A nanobody against an Actinomycetes glutaredoxin family protein

A leucine ends the chain of the target, a glutaredoxin family protein from Actinomycetes, and rests between the starting nanobody's framework and its third binding loop, CDR3. The site also takes in nearby arginines, the N-terminal segment, a short loop, and a largely hydrophobic patch of strand and helix.

Target sequence: MPAALPRIVLVGKPGCHLCEAARATVARVAADTGEEWVEHSILDDQQLHERYWERIPVLLVDGVQVDYWHVDEQRMRAALARGRRL

Starting nanobody: QVQLQESGGGLVQAGDSLRLSCAASGRTSSINAMGWFRQAPGKEREFVAGIYATVGITHYADFVKGRFTISRDNVKNTVYLQMNSLKPEDTAVYYCAALASYEENGVLVLPVYWGQGTQVTVSS

Predicted starting complex, target first:
């Protein structure tokens, strides 16, 4: 299959305990489903900071916000099951 | 509904640069991501580069990394593909694509829209 945009995006920051827990869940589900994921820090992007600073960590799947603060594994898997790829 | 219009294709020589544009219209607030694909004669369409609208994250296929740059116009739903150091193997029809999301009858749907394509030809 041709490569496409990573479907899973986690927005967080270093030193964030909730982000550590979310990262662990995201990494496990991404590995189980064979999906790529990327992480971005609000410290490196002012627009991300303005948009998300009160809600980190934020999980997006296919550009849709799925969860914030706590990542629910079942909601993440459901989002991956319904989505389309570019 | 989203409509995509590409522009900027043409005939260039190896080593030249070219800039493609893709303007989106219609329900553009529903666009989650935009990207570029290409298809050479006799080959499958392949991903080139993409960008998420809200978070601004970019991703590139391995074969174009370092030579091409995708970007967004801050004012419009327009994405660009700056193609540098072009090679004859970059010759293809380049397609703009958009991933949208909206609710239809209470269900979230994520349709993909395609442009008509723009020809890029790189001669040696």
């Amino acid at each position: 299959m041709p490569a496409a945009l990573p479907r899973i995006v986690l927005v967080g920051k270093p030193g964030c305990h909730l982000c550590e827990a979310a990262r662990a869940t995201v990494a496990r589900v991404a590995a189980d489903t064979g999906e790529e994921w990327v992480e971005h820090s609000i410290l490196d992007d002012q627009q991300l900071h303005e948009r998300y600073w009160e809600r980190i960590p934020v999980l997006l799947v296919d550009g849709v916000q799925v969860d914030y603060w706590h990542v629910d594994e079942q909601r993440m898997r459901a989002a991956l099951a319904r989505g389309r790829r570019l | 509904q989203v409509q995509l219009q590409e522009s900027g294709g043409g005939l260039v020589q190896a080593g030249d640069s070219l800039r493609l544009s893709c303007a989106a219209s219609g329900r553009t607030s529903s666009i989650n991501a935009m990207g570029w694909f290409r298809q050479a004669p006799g080959k499958e369409r392949e991903f080139v580069a993409g960008i998420y609208a809200t978070v601004g994250i970019t991703h590139y296929a391995d074969f174009v990394k370092g030579r091409f740059t995708i970007s967004r116009d801050n004012v419009k739903n327009t994405v660009y593909l700056q193609m540098n150091s072009l090679k004859p193997e970059d010759t293809a029809v380049y397609y703009c694509a958009a991933l949208a999301s909206y609710e239809e009858n209470g269900v979230l749907v994520l349709p993909v829209y395609w442009g008509q394509g723009t020809q890029v030809t790189v001669s040696s």

Numbering is sequential along each chain and follows no antibody scheme. All structures and outcomes here are computed predictions, untested by experiment. Each candidate is compared with its parent, the best design so far.

The first candidate carries P111E, replacing a CDR3 proline that has no consistent target contact. Predicted target engagement is reduced, and the parent stays. The new glutamate packs against target R85, which also gains a salt bridge to binder E104 and a backbone hydrogen bond to binder L110. However, binder F37 and L99 lose the terminal leucine, L86. In this setting, engaging R85 may pull its neighbor out of a more valuable hydrophobic seat.

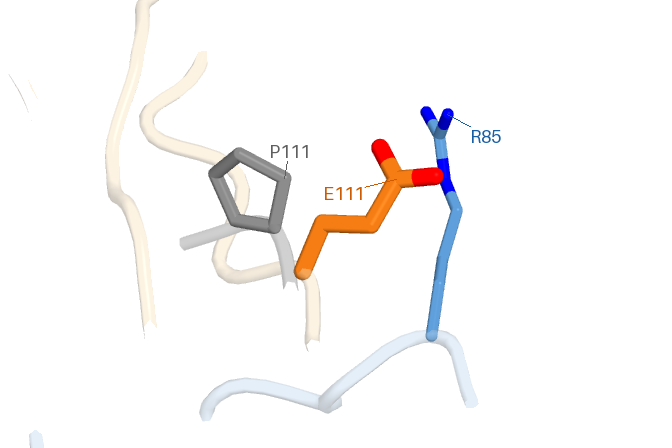
P111E beside target R85, with the old side chain gray, the new one orange and target residues blue. In every panel, a dashed line is a polar contact in that particular model; a bond that most other predictions lack is treated as absent in the text.

Next come A33L, G35R and V55I. In CDR1, A33 grazes target L5 and L86, and G35 grazes L86; in CDR2, V55 rests on target L48, Y52 and L60. The predicted effect on binding is strongly negative. No reliable bound structure emerges, so contacts cannot explain the loss, though arginine may be too large and charged for the space beside L86.

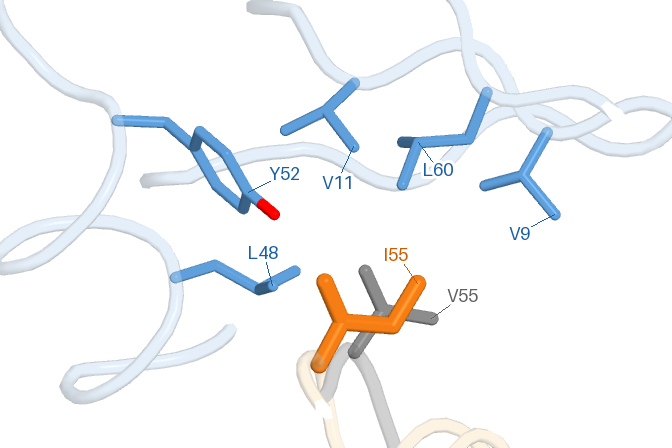
V55I among target V9, V11, L48, Y52 and L60.

Another candidate combines Y52H, A97P and L99F. Binder Y52, in CDR2, lies against target L5, V9, D62 and G63 and hydrogen bonds to the backbone of P6. In CDR3, A97 brushes target L86, while L99 meets D62 and L86. Calculations indicate that the set strongly disfavors complex formation, leaving no dependable pose. Histidine may fall short of the tyrosine's hydrogen bond, or proline may distort the base of the loop.

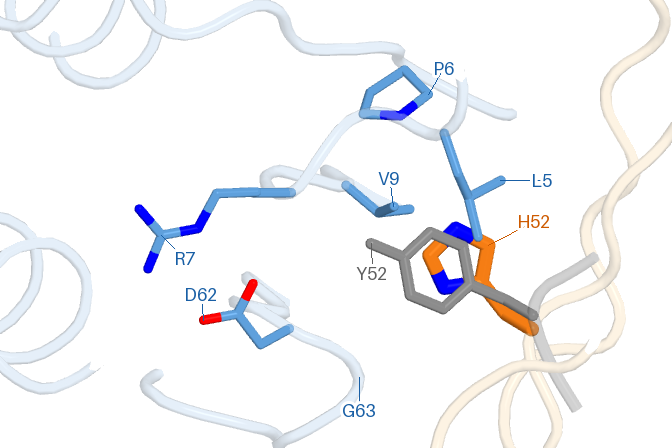
Y52H with target L5, P6, R7, V9, D62 and G63.

L108F enlarges a CDR3 leucine that touches target V64 and R82. The modelled consequence for complex formation is a loss. Phenylalanine keeps R82 but gives up V64, suggesting that a flat, rigid ring fits here less well than a branched chain.

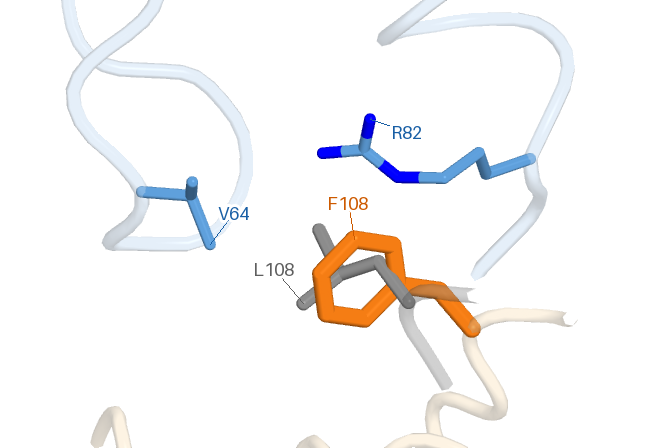
L108F beside target V64 and R82.

L110F makes the same exchange two residues along, where leucine contacts only target R82. With this substitution, binding is expected to be better, and the candidate becomes the parent. The ring keeps R82 and adds target D62, V64, G83 and R84, although binder Y52 loses D62. Its broader surface probably bridges the target's short loop and C-terminal segment. The same chemical change can thus have opposite effects at nearby positions.

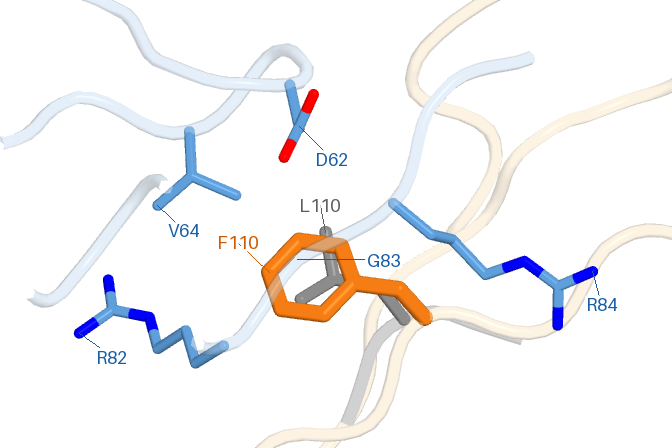
L110F with target D62, V64, R82, G83 and R84.

G35F, I51A and I57L follow together. G35 skims target L86; in CDR2, I51 skims target L5, and I57 sits on V9, V38 and H40. Predicted affinity turns out much lower. F35 reaches target L5 and L86, A51 makes no steady contact, and L57 trades target V38 for L48. Binder L99 loses L86 and binder N32 loses its packing against G63. The added ring may displace existing packing, while trimming I51 may weaken support for CDR2.

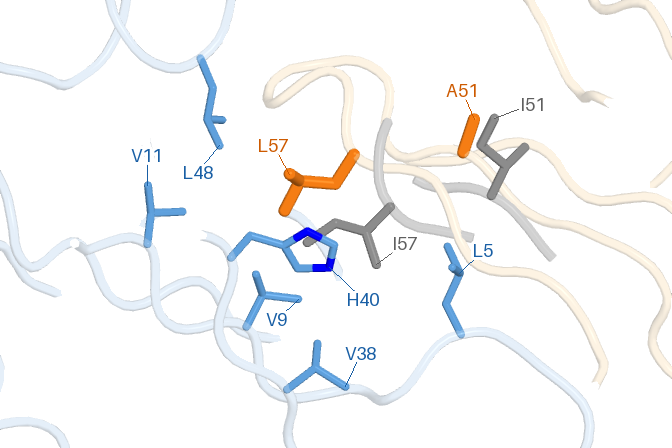
I57L and I51A with target L5, V9, V11, V38, H40 and L48.

The next set is A33I, T54A and V112N. A33 only grazes target L5 and L86, T54 in CDR2 leans on target R51, and V112 in CDR3 on target R84. Predicted engagement improves, and all three are carried forward. I33 packs against target L5, D62 and G63, the A54 backbone hydrogen bonds to R51, and N112 meets L86. The framework gains contacts with target P2 and A3, though CDR2 sheds some packing. Isoleucine plausibly fills spare room, but no substitution can be credited alone.

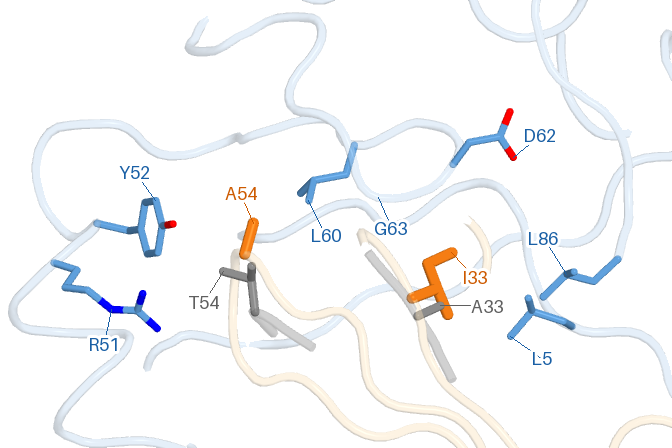
T54A and A33I with target L5, R51, Y52, L60, D62, G63 and L86.

V55I now appears alone, lengthening a valine that contacts target Y52 and L60. Its computed effect on binding is negative. Isoleucine keeps both partners and adds target V11, but the hydrogen bond between binder A54 and target R51 disappears. The extra carbon may nudge CDR2 out of position.

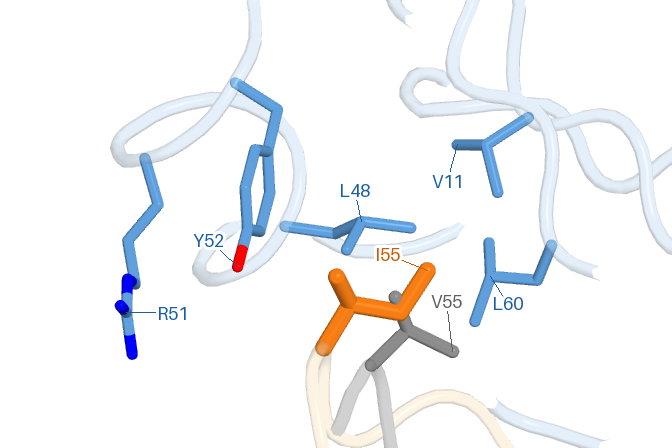
V55I with target V11, L48, R51, Y52 and L60.

A54Y, L108E and F110S are tried together. A54 bonds to target R51 through its backbone, L108 now only brushes target R82, and F110 covers D62, R82 and G83. Calculations indicate that the combination strongly disfavors the complex. Y54 keeps the backbone bond and E108 forms a salt bridge with R82, but S110 scarcely reaches the target, and binder N32 loses its hydrogen bond to the D62 backbone. A charge pair probably cannot repay the loss of the ring's packing.

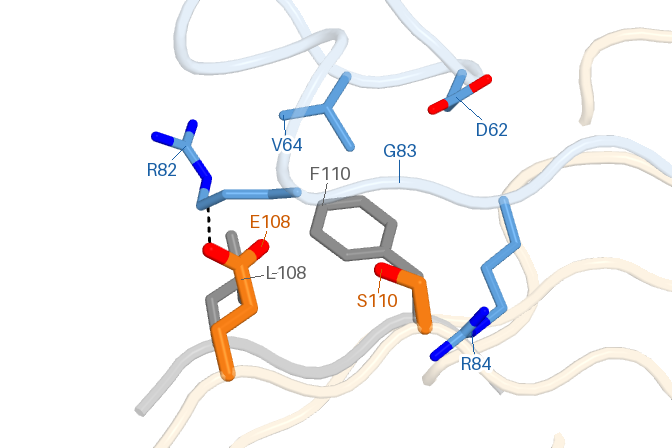
F110S and L108E with target D62, V64, R82, G83 and R84.

Another candidate carries Y52L, A54G and A98S. Binder Y52 contacts target L5 and V9 and bonds to P6, A54 bonds to target R51, and A98 in CDR3 lightly touches target L86. The predicted consequence is a large loss in complex formation. L52 contacts only target G63, G54 merely skims R51, and S98 still grazes L86. Leucine has no hydroxyl to offer P6, and glycine may loosen the loop; either could contribute.

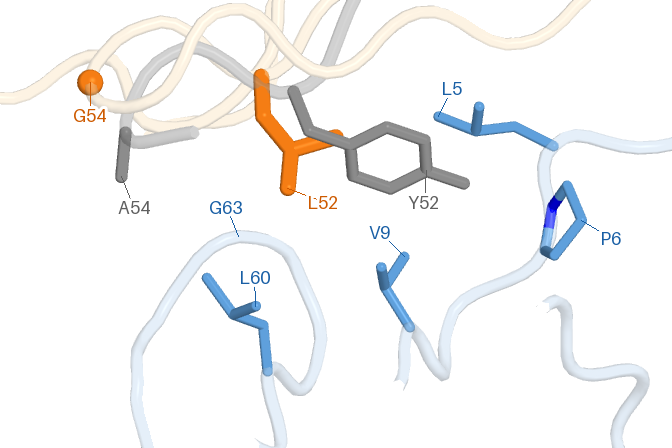
Y52L and A54G with target L5, P6, V9, L60 and G63.

G56N in CDR2, with Y102F and P111E in CDR3, changes residues that have no steady target contact. If these are made, binding is expected to be better, so this becomes the parent. N56 just brushes target Q47, E111 brushes target R84, F102 stays clear, and binder F110 regains target V64. These small changes do not clearly explain the gain. P111E, unfavorable alone earlier, costs no L86 packing here, but whether it helps is unknown.

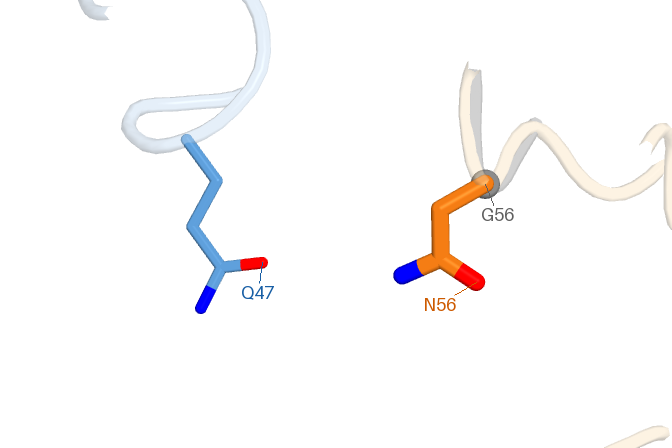
G56N beside target Q47.

A97F enlarges an alanine that, in this parent, packs against target L86. Computed affinity turns out lower. The ring touches target L5 and L86, but binder L99 loses L86, and binder N112 loses a hydrogen bond to the backbone of target R85. The added bulk seems to shift the target's tail from its seat.

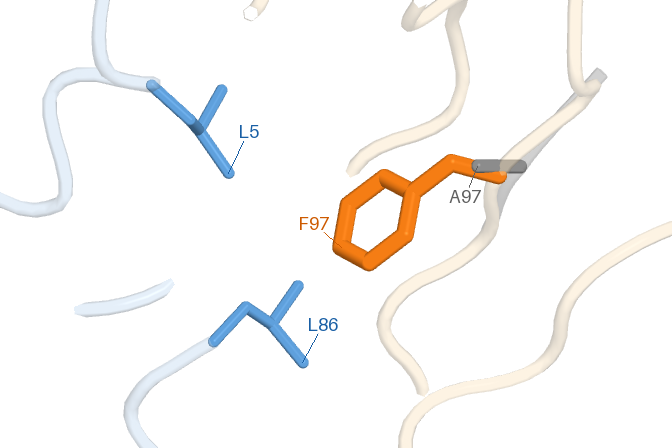
A97F with target L5 and L86.

Next are Y52K, L99Y and N112D. Binder Y52 holds target L5, P6 and V9; L99 meets target D62 and L86; and N112 lies against target R84 and L86 while bonding to R85. Predicted engagement is greatly reduced, with no trustworthy bound arrangement to inspect. Placing charges at partly buried positions may be costly, since they must shed water, and tyrosine may crowd L86.

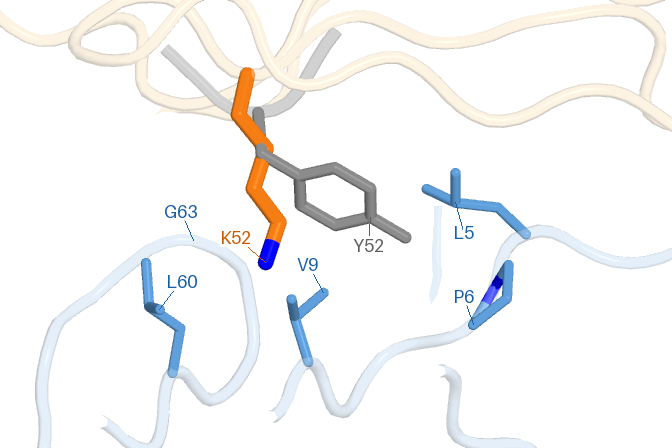
Y52K laid onto the parent's pose, with target L5, P6, V9, L60 and G63.

N56I, L108N and F110S come as a group. N56 grazes target Q47, L108 grazes V64 and R82, and F110 spans D62, V64, R82 and G83. The modelled effect on binding is strongly negative. I56 remains marginal, N108 has no steady contact, and S110 packs only against target R84. Binder N32 loses its bond to target D62, as in the other candidate containing F110S, which suggests that the ring helps hold that target loop in place.

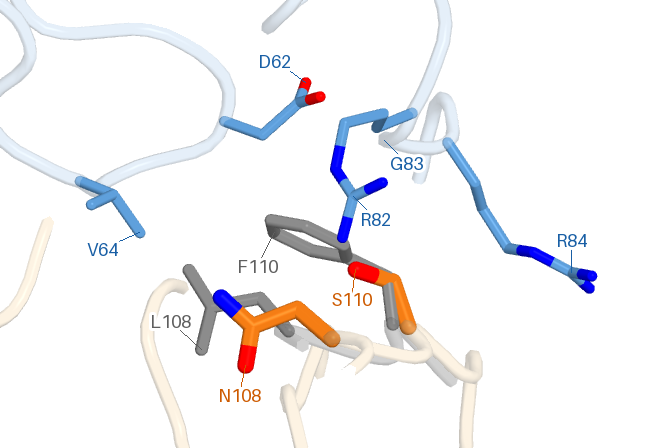
F110S and L108N with target D62, V64, R82, G83 and R84.

L99P, F110Y and N112H all alter CDR3. L99 contacts target D62 and L86, F110 bridges the target's short loop and C-terminal segment, and N112 holds target R84 through L86. Calculations indicate that the set strongly disfavors complex formation. No pose is reliable enough to show why, although proline could bend the loop, and the larger residues might not fit.

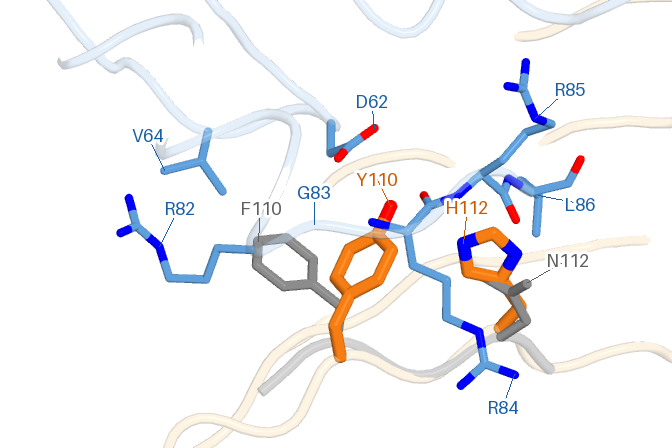
F110Y and N112H laid onto the parent's pose, with target D62, V64 and R82 through L86.

Y52Q changes only the binder tyrosine that rests on target L5 and V9 and bonds to the P6 backbone. Predicted affinity turns out far lower. Glutamine barely reaches target V9 and G63, and the framework loses its packing against target P2 and its hydrogen bond to A3. The tyrosine's ring and hydroxyl appear to secure the target's N-terminal segment in a way that a flexible polar chain cannot.

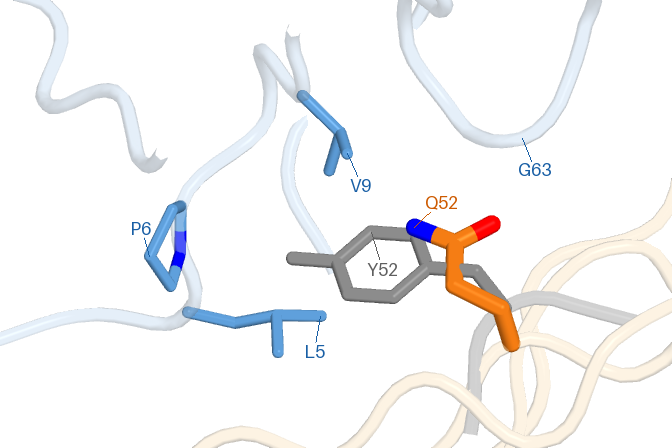
Y52Q with target L5, P6, V9 and G63.

The best design overall carries A33I, T54A, G56N, Y102F, L110F, P111E and V112N. It is predicted to bind far better than the starting nanobody, and its interface is modelled with confidence.

Final nanobody: QVQLQESGGGLVQAGDSLRLSCAASGRTSSINIMGWFRQAPGKEREFVAGIYAAVNITHYADFVKGRFTISRDNVKNTVYLQMNSLKPEDTAVYYCAALASFEENGVLVFENYWGQGTQVTVSS

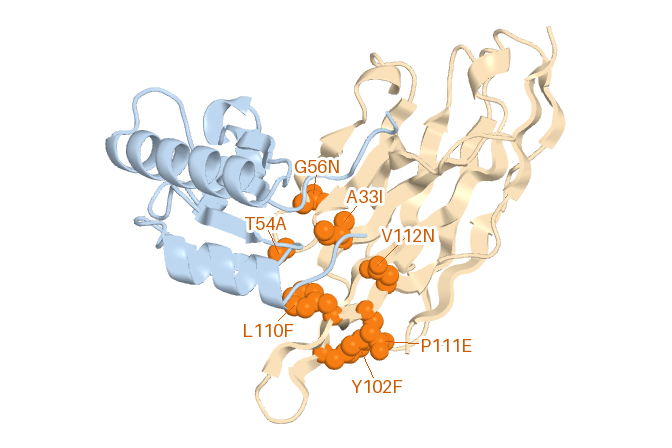
The final complex, with the target pale blue, the binder pale orange and side chains that differ from the start as orange spheres.

The predictions favor a binder that holds both ends of the target chain and the short loop around target D62. The clearest preferences, each supported by a single substitution, are tyrosine at binder position 52, for packing and a hydrogen bond to the target backbone, and phenylalanine at 110, for reaching from target D62 to G83. Valine is preferred to isoleucine at binder position 55, and leucine to phenylalanine at 108.

Around these, the favored interface has binder N32 and I33 against the short loop, the A54 backbone bonded to target R51, and framework E44, E46 and F47 along the target's N-terminus. Binder F37, A97, L99, N112 and W114 cradle target L86. The evidence for I33, A54 and N112 applies only to the group, as does that for N56, F102 and E111.

The predictions argue against replacing binder Y52 or adding bulk at 97 and, from combined substitutions only, against enlarging G35 or shrinking F110. Salt bridges to the target's arginines appear only in candidates that fare worse overall, so a new contact is best judged by what it displaces, especially packing around target L86 and hydrogen bonds to the target backbone.